# Fitting a minibinder to the aromatic face of a DUF4440 protein

This site asks a binder to cover oily side chains without stranding the polar groups among them. The target, a DUF4440 domain-containing protein from Gammaproteobacteria, presents strands bearing tryptophan, tyrosine and leucine, bordered by helical residues and accessible backbone. The binder is a helical miniprotein of 88 residues. All structures and binding outcomes here are computed, and none has been measured.

Target sequence: MHSYNTRQNPDVVTRLLHPSFREVGRSGNRFDYEETLASLKGEANSAGLIHSQDYECIELEPYTQLLLYKSAWVDESCVISTFTQCSSIWVFTGQSWQMQYHQGTPCASFEFVSAVVG

Starting binder: MSKKELKELKKKLLEQIFIFHSGMELDGSVANEELVEEYVDFLAEFLSGKASDKEQVEILERILEDFPNFSESQKEEIREVIEELKKQ

Backbone model:
Amino acid sequence: MHSYNTRQNPDVVTRLLHPSFREVGRSGNRFDYEETLASLKGEANSAGLIHSQDYECIELEPYTQLLLYKSAWVDESCVISTFTQCSSIWVFTGQSWQMQYHQGTPCASFEFVSAVVG
Amino acid sequence: MSKKELKELKKKLLEQIFIFHSGMELDGSVANEELVEEYVDFLAEFLSGKASDKEQVEILERILEDFPNFSESQKEEIREVIEELKKQ
Repeated sequence: MHSYNTRQNPDVVTRLLHPSFREVGRSGNRFDYEETLASLKGEANSAGLIHSQDYECIELEPYTQLLLYKSAWVDESCVISTFTQCSSIWVFTGQSWQMQYHQGTPCASFEFVSAVVG
Repeated sequence: MSKKELKELKKKLLEQIFIFHSGMELDGSVANEELVEEYVDFLAEFLSGKASDKEQVEILERILEDFPNFSESQKEEIREVIEELKKQ
């Protein structure tokens, strides 16, 4: 899981990330829960935004869901980069749903869907 | 479909909407900021049991209109729940 948002709350991570979390990033490198938390805390202010779309869940088991979506980085000049196919496995712990696995794979560019905010 | 089947579809959809909201929250996605309040309001209304079938339809239709970021497969599941609620 990657975040370029400088305002991400560490309490969100501890609530939603499973303690046994593992990730394979766009680089092919592996990260665990502590490395992910440290990366978010060391995050620099960024002048860009993460766009995401094409969300879908696939139920693997009653307490295990596969989440799929696409993401990309949009900088201040509206230049779009870092197109990523994202997948994650969410598990129900008896109390809440937590992300136990994430993988981001570089992909070809895709067309942004238009969002209409009411 | 049966009342039991509709109840199970609504539970499944609710769990998936929570996962969508949570995934967007972890990413800090810009498209998610404007929809976070919509999802929180939807979950509170749905989980409280106070929303009528008509109100549930209205909320789900707003989510489809305001959050275009679902895959077509996921949108079809939401439309199915909407159609069944309208039959009630």

The binder's first helix lies across target L16, L67, W90 and W97, while a later loop runs beside target D54 and Y55. Mutations are always in the binder, and each candidate is compared with its parent, the best design so far.

## Candidate 1: I19L and S29T

I19, in helix 1, sits among target C57, Q65, L67, W90 and W97, while loop residue S29 hydrogen-bonds to target S52 and the I50 backbone. Placed in the parent, the pair shifts predicted binding sharply for the worse. No reliable pose emerges. Altered branching at position 19 may spoil a close fit, but the two effects cannot be separated.

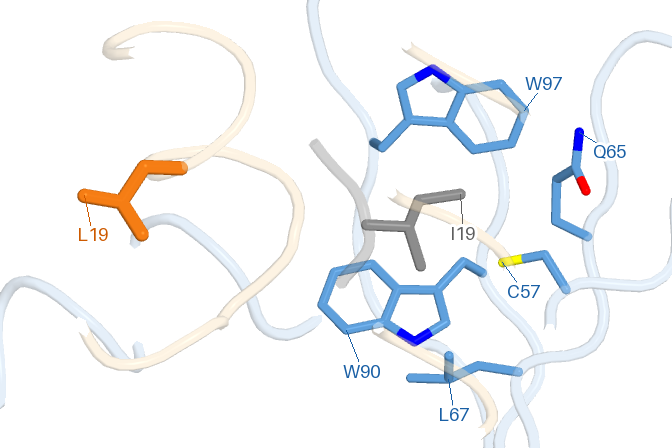
I19L overlaid on the parent's pose, with the old side chain gray, the new one orange and target C57, Q65, L67, W90 and W97 blue. These views use one predicted model apiece and draw its polar contacts as dashes; a bond that most other predictions lack is treated as absent in the text.

## Candidate 2: S22I

S22, in helix 1, rests against target L16 and W90. Modelled binding by the S22I variant trails the parent's by a wide margin. The complex is no longer well defined, and I suspect that a branched side chain is too bulky here, however hydrophobic the neighbors.

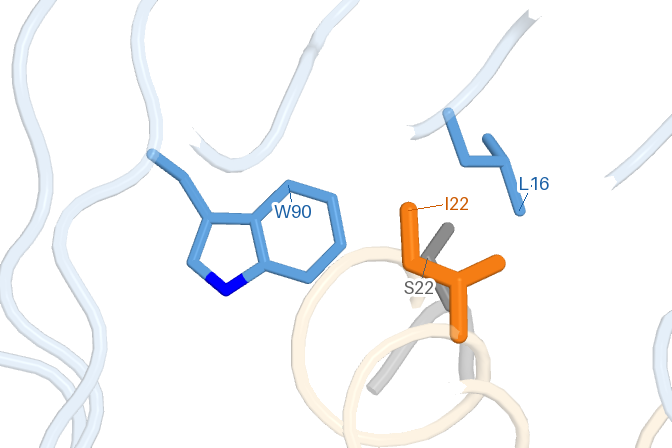
S22I beside target L16 and W90.

## Candidate 3: D66I

D66, in helix 3, makes no consistent contact with the target. The D66I variant is predicted to be by far the weaker binder. It has no dependable pose, and the contacts do not explain why.

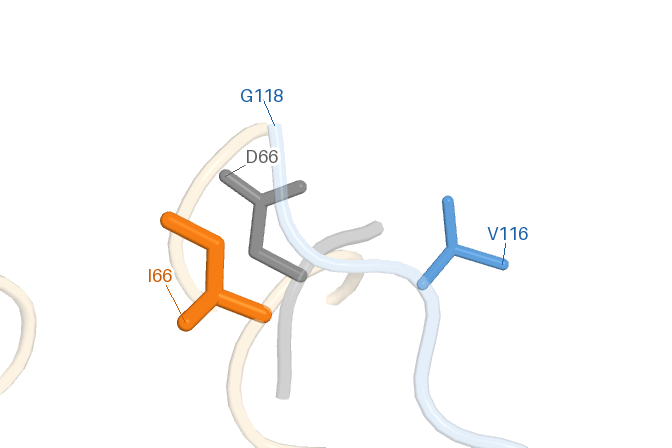
D66I overlaid on the parent's pose, near target V116 and G118.

## Candidate 4: F18R

F18, in helix 1, leans on target W97. With F18R, the binder is expected to bind much less strongly. Its placement becomes uncertain, perhaps because a long, charged side chain is a poor substitute for a compact ring beside this tryptophan.

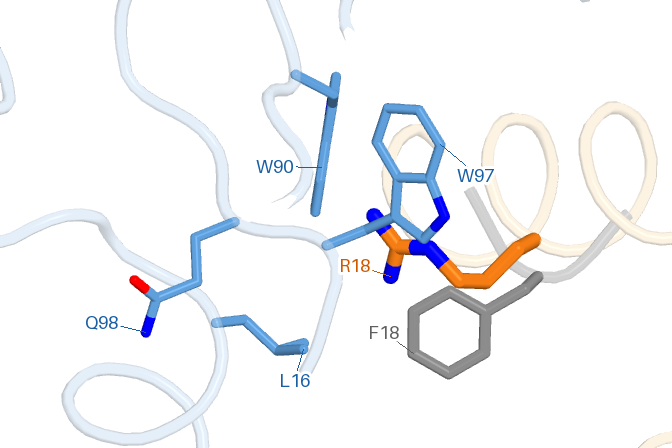
F18R overlaid on the parent's pose, with target L16, W90, W97 and Q98.

## Candidate 5: L26V, G28S and N69W

L26, in helix 1, contacts target V13, L16, W90 and M99 and makes a backbone hydrogen bond to Q8. In the loops, G28 grazes target Q8, and N69 follows target S52 through Y55, bonding to their backbone. Should all three mutations be adopted, the target is predicted to be held far more weakly. No convincing complex forms. A shortened hydrophobic anchor or a crowded loop could each be responsible.

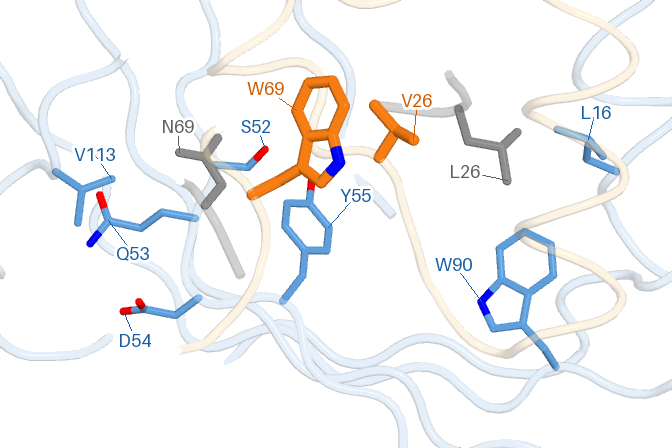
L26V and N69W overlaid on the parent's pose, with target residues including L16, D54, Y55 and W90.

## Candidate 6: E15M and G28A

E15, in helix 1, touches target W97, and G28 only skims target Q8. The double mutant is computed to reduce affinity. M15 still meets target W97, A28 reaches target S3, and binder Q16 gains a hydrogen bond to the target C57 backbone. However, binder L26 loses its backbone bond to target Q8. The extra contacts evidently do not pay for the change, though the source of the cost is unclear.

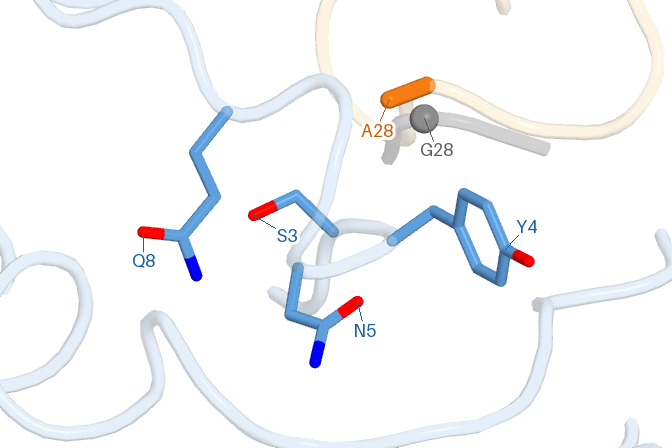
G28A near target S3, Y4, N5 and Q8.

## Candidate 7: G23Q

G23, in helix 1, scarcely reaches target L67 and W90. Placed in the parent, G23Q shifts predicted binding favorably. The glutamine nestles among target Y55, L67, Y69 and W90 and hydrogen-bonds to Y69, S88 and W90, although binder L26 loses its backbone bond to target Q8. The likely benefit is that one side chain both fills a hollow and satisfies its polar lining. G23Q is carried forward.

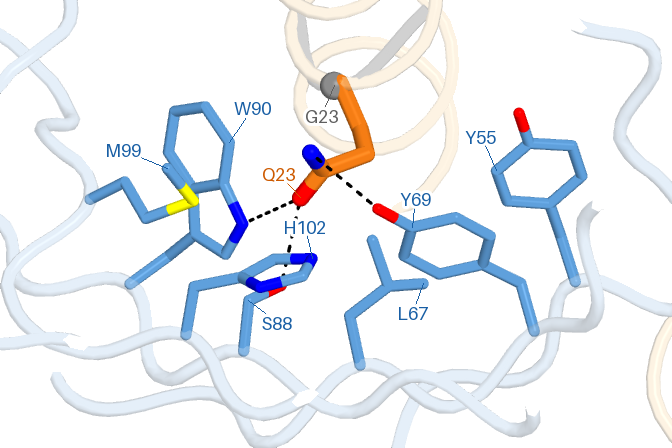
G23Q among target Y55, L67, Y69, S88, W90, M99 and H102.

## Candidate 8: E25D

E25, in helix 1, lies against target Y4 and V12 and forms a salt bridge with R15. Predicted binding by the E25D variant falls far behind the parent's. There is no trustworthy pose. Since the charge is conserved, aspartate's shorter reach or lower helix propensity is the more plausible cause.

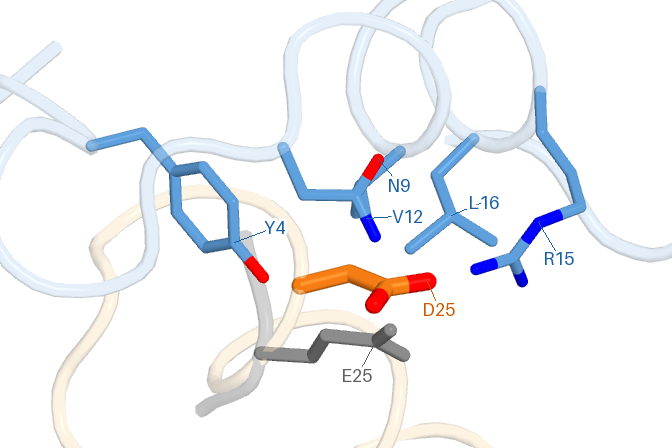
E25D overlaid on the parent's pose, with target Y4, N9, V12, R15 and L16.

## Candidate 9: L26G

L26 occupies the hydrophobic patch formed by target V13, L16, W90 and M99. The L26G variant is modelled as a much weaker binder. It finds no settled position, probably because glycine both vacates the patch and loosens the end of helix 1.

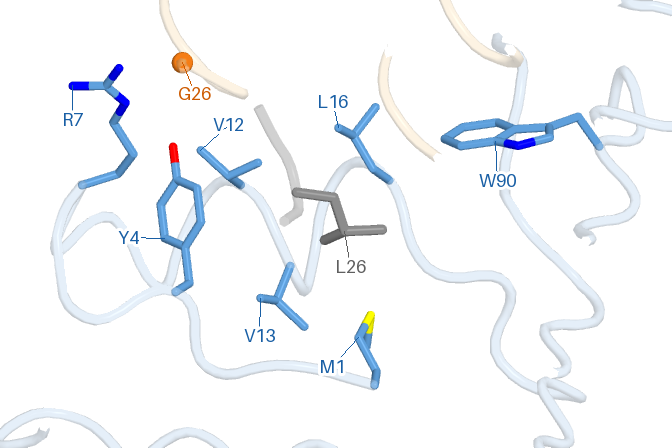
L26G overlaid on the parent's pose, with target residues including V12, V13, L16 and W90.

## Candidate 10: E65Q

E65, in helix 3, has no regular partner on the target. With E65Q, the binder is expected to bind about as strongly as before. The glutamine also makes no lasting contact, suggesting that this charge matters little. The parent is retained.

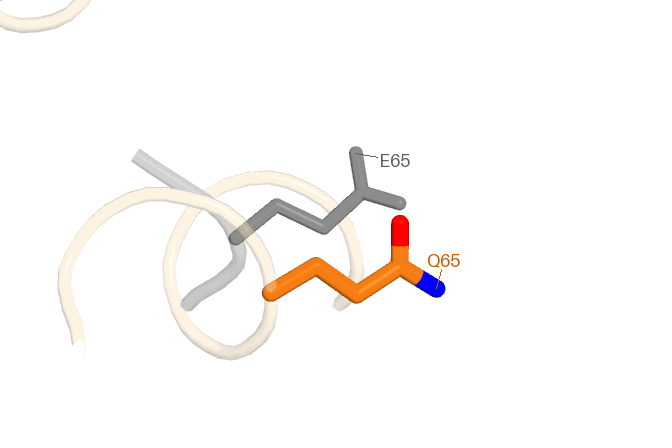
E65Q, with no target residue close enough to draw.

## Candidate 11: S29I

In this parent, S29 touches target I50 and hydrogen-bonds to S52. Should S29I be adopted, the target is predicted to be held about equally tightly. Isoleucine keeps the I50 contact and gives up the hydrogen bond, so that bond appears dispensable or is offset by packing. The mutation is not kept.

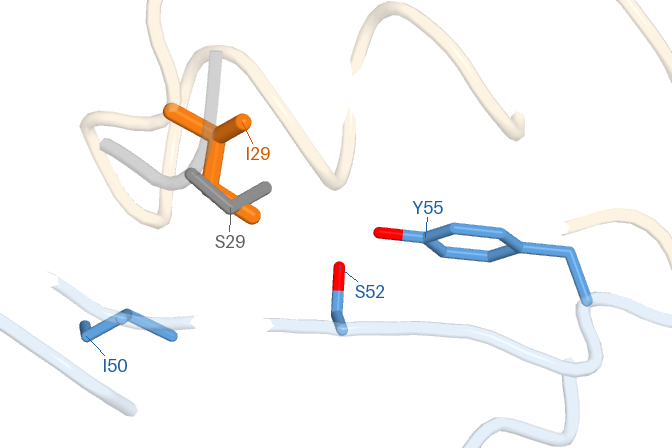
S29I beside target I50, S52 and Y55.

## Candidate 12: Q16V and E33F

Q16, in helix 1, contacts target C57 and hydrogen-bonds to Q65, whereas E33, in helix 2, has no stable contact. The pair is computed to reduce affinity severely. No clear binding mode remains. Valine cannot reproduce glutamine's side-chain hydrogen bonding, but the new phenylalanine may share the blame.

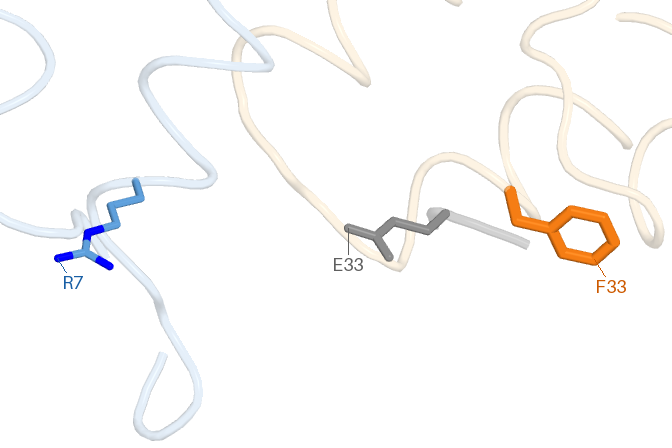
E33F near target R7.

## Candidate 13: F18H and F20I

In helix 1, F18 meets target W97, and F20 spreads across target Y55, E56, C57 and L67. Together, these mutations move modelled binding in the favorable direction. H18 preserves the W97 contact, I20 touches only Y55, and binder V30 picks up target L49. Histidine may retain a ring contact that arginine could not, but the smaller footprint at position 20 does not obviously explain a gain. Both mutations enter the parent.

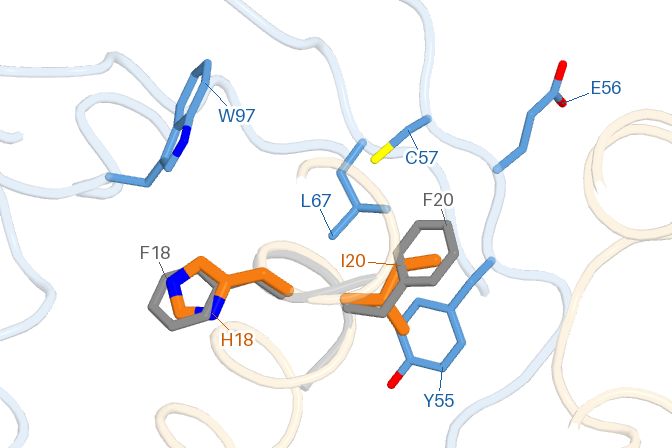
F20I and F18H with target Y55, E56, C57, L67 and W97.

## Candidate 14: E15S, E25Y and N69E

E15 touches target W97, E25 contacts target V12 and L16 and pairs with R15, and N69 bonds to the target backbone at S52, D54 and Y55. Predicted binding by the triple mutant surpasses the parent's.

S15 still meets W97. Y25 gives up the salt bridge, lies against target Q8 and V12, and hydrogen-bonds to Q8 and the N9 backbone. E69 loses the S52 bond but preserves the backbone pairing with D54 and Y55. Elsewhere, binder K12 and E33 reach target E59 and V12, respectively, while binder S29 loses its bond to target S52 and binder V30 leaves target L49. The tyrosine is an attractive explanation, but its contribution is not isolated. All three are carried forward.

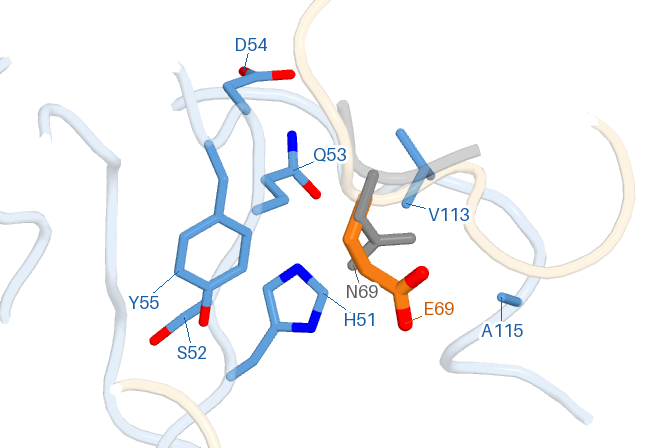
N69E alongside target H51 through Y55, V113 and A115.

## Candidate 15: K11F, Q23S and S29A

K11, in helix 1, has no persistent contact. Q23 hydrogen-bonds to target Y69, S88 and W90, and S29 to the target I50 backbone. Built from the new parent, this variant is predicted to be the weaker binder. F11 gains target Y63 and W97, but S23 and A29 hardly reach their neighbors, and binder Q16 loses its bond to target C57. Given candidate 7, losing the glutamine network is probably the main cost.

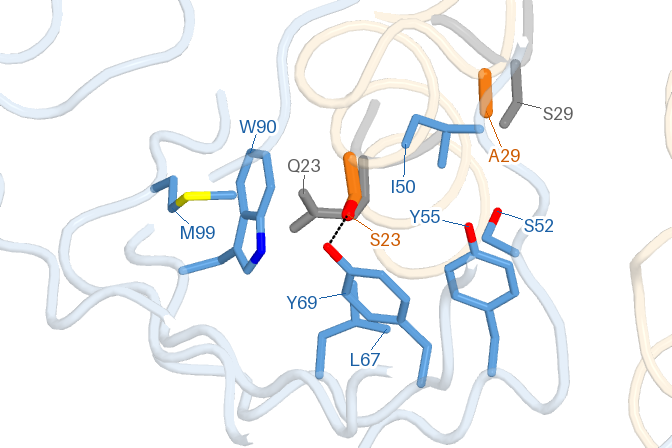
Q23S and S29A with target residues including I50, S52, Y69 and W90.

## Candidate 16: I19M and E69Q

I19 remains surrounded by target C57, Q65, L67, W90 and W97, and E69 pairs with the backbone of target D54 and Y55. With both mutations, the binder is expected to bind far less strongly. Q69 keeps the same contacts, whereas M19 loses C57 and L67. Binder Q16 loses its hydrogen bonds and binder K12 leaves target E59, although binder I20 gains target C57. This points toward a poor methionine fit disturbing helix 1, without clearing E69Q.

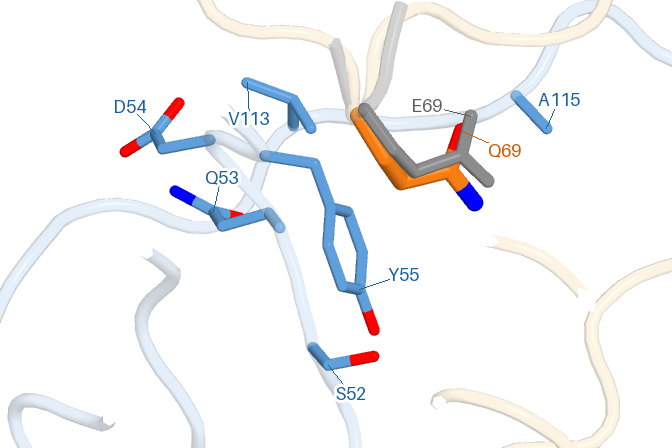
E69Q alongside target S52 through Y55, V113 and A115.

## Candidate 17: I19L and D27E

I19 bridges from target C57 to W90 and W97, while D27, at the end of helix 1, hydrogen-bonds to target Y69. Should both changes be adopted, the modelled hold on the target weakens. E27 maintains the Y69 bond, but L19 misses C57. Binder K12 and S15 lose their contacts and binder Q16 its bond to target Q65, while binder S29 regains target S52. The resemblance to candidate 16 suggests that isoleucine's particular shape seats this part of the helix.

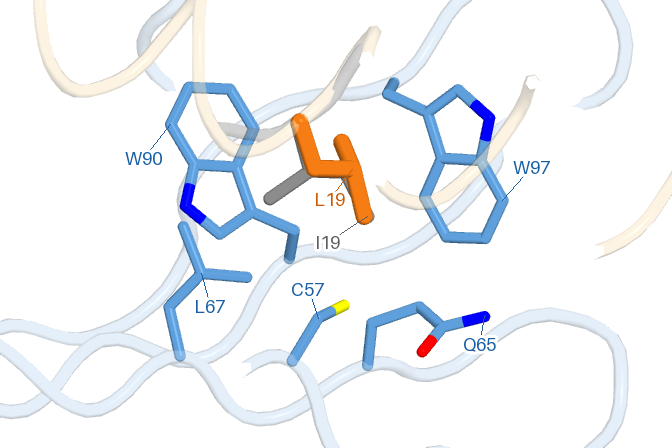
I19L among target C57, Q65, L67, W90 and W97.

## Candidate 18: M24K, V30A and E77R

M24, in helix 1, rests on target Y55. Loop residue V30 now lacks a consistent contact, and E77, in helix 4, brushes target C57. The combination is computed to be roughly neutral for affinity. K24 still meets Y55, presumably through its methylenes, and A30 stays unengaged. R77 bonds to the C57 backbone as binder Q16 lets go of it, and binder K12 forms a salt bridge with target E59. These exchanges may simply cancel, and the parent stands.

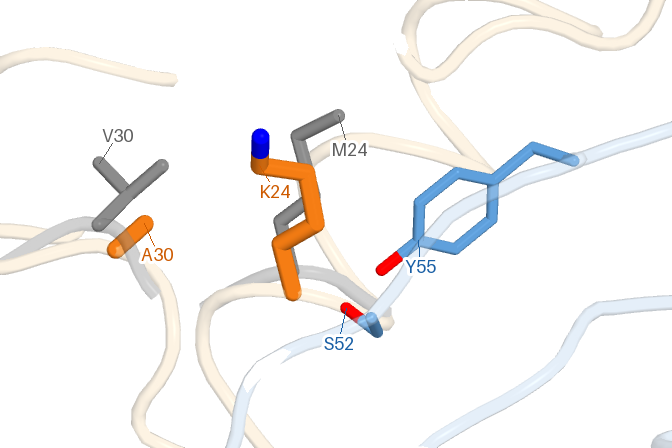
M24K and V30A near target S52 and Y55.

## Candidate 19: I20D and Q23G

I20 touches target Y55, and Q23 fills the space lined by target Y55, L67, Y69, S88 and W90. Placed in the parent, these mutations shift predicted binding steeply downward. The pose becomes unreliable. Glycine removes the polar network, but the starting design docked with G23, so a carboxylate beside the Y55 ring probably adds its own penalty.

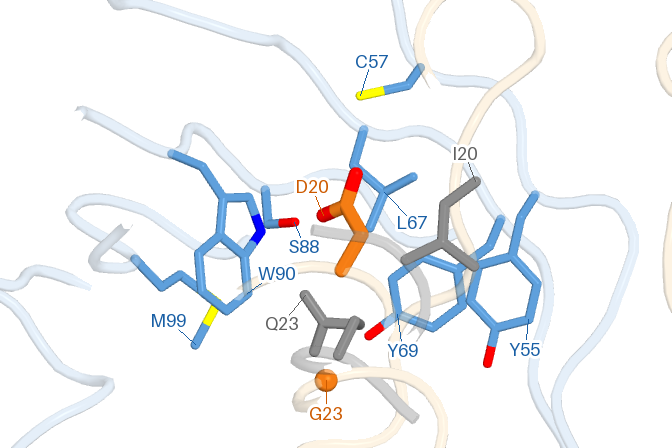
Q23G and I20D overlaid on the parent's pose, with target residues including Y55, L67, Y69 and W90.

## What this target wants from a binder

The best design is candidate 14, which carries E15S, F18H, F20I, G23Q, E25Y and N69E. Its interface is confidently modelled, and its predicted binding is far better than that of the start.

Final binder: MSKKELKELKKKLLSQIHIIHSQMYLDGSVANEELVEEYVDFLAEFLSGKASDKEQVEILERILEDFPEFSESQKEEIREVIEELKKQ

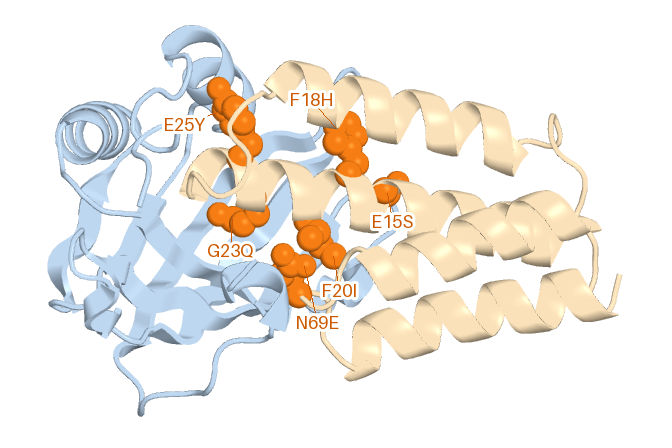
The final complex, with the target pale blue, the binder pale orange and side chains that differ from the start as orange spheres.

The predictions favor a first helix that combines closely fitted hydrophobes with a well-placed amide. The clearest gain comes from glutamine at binder position 23, bonding to target Y69, S88 and W90. Around it, they favor leucine at 26 against target V13, L16 and W90, a small residue at 22, and isoleucine at 19, although every replacement at 19 came with a second mutation.

Toward the edges, the favored design engages target backbone: binder Q16 and Q74 bond to C57, and binder residues 69 and 71 pair with the D54–Y55 segment. Position 18 accepts phenylalanine or histidine, position 20 phenylalanine or isoleucine, and position 25 glutamate or tyrosine. Positions 24, 29, 30, 65 and 77 appear more forgiving.

The predictions argue against trimming 23 or 26, adding branched bulk at 22, and placing arginine at 18 or aspartate at 25, and probably at 20. They also disfavor isoleucine at 66, a reminder that a residue without a lasting target contact is not necessarily free to change.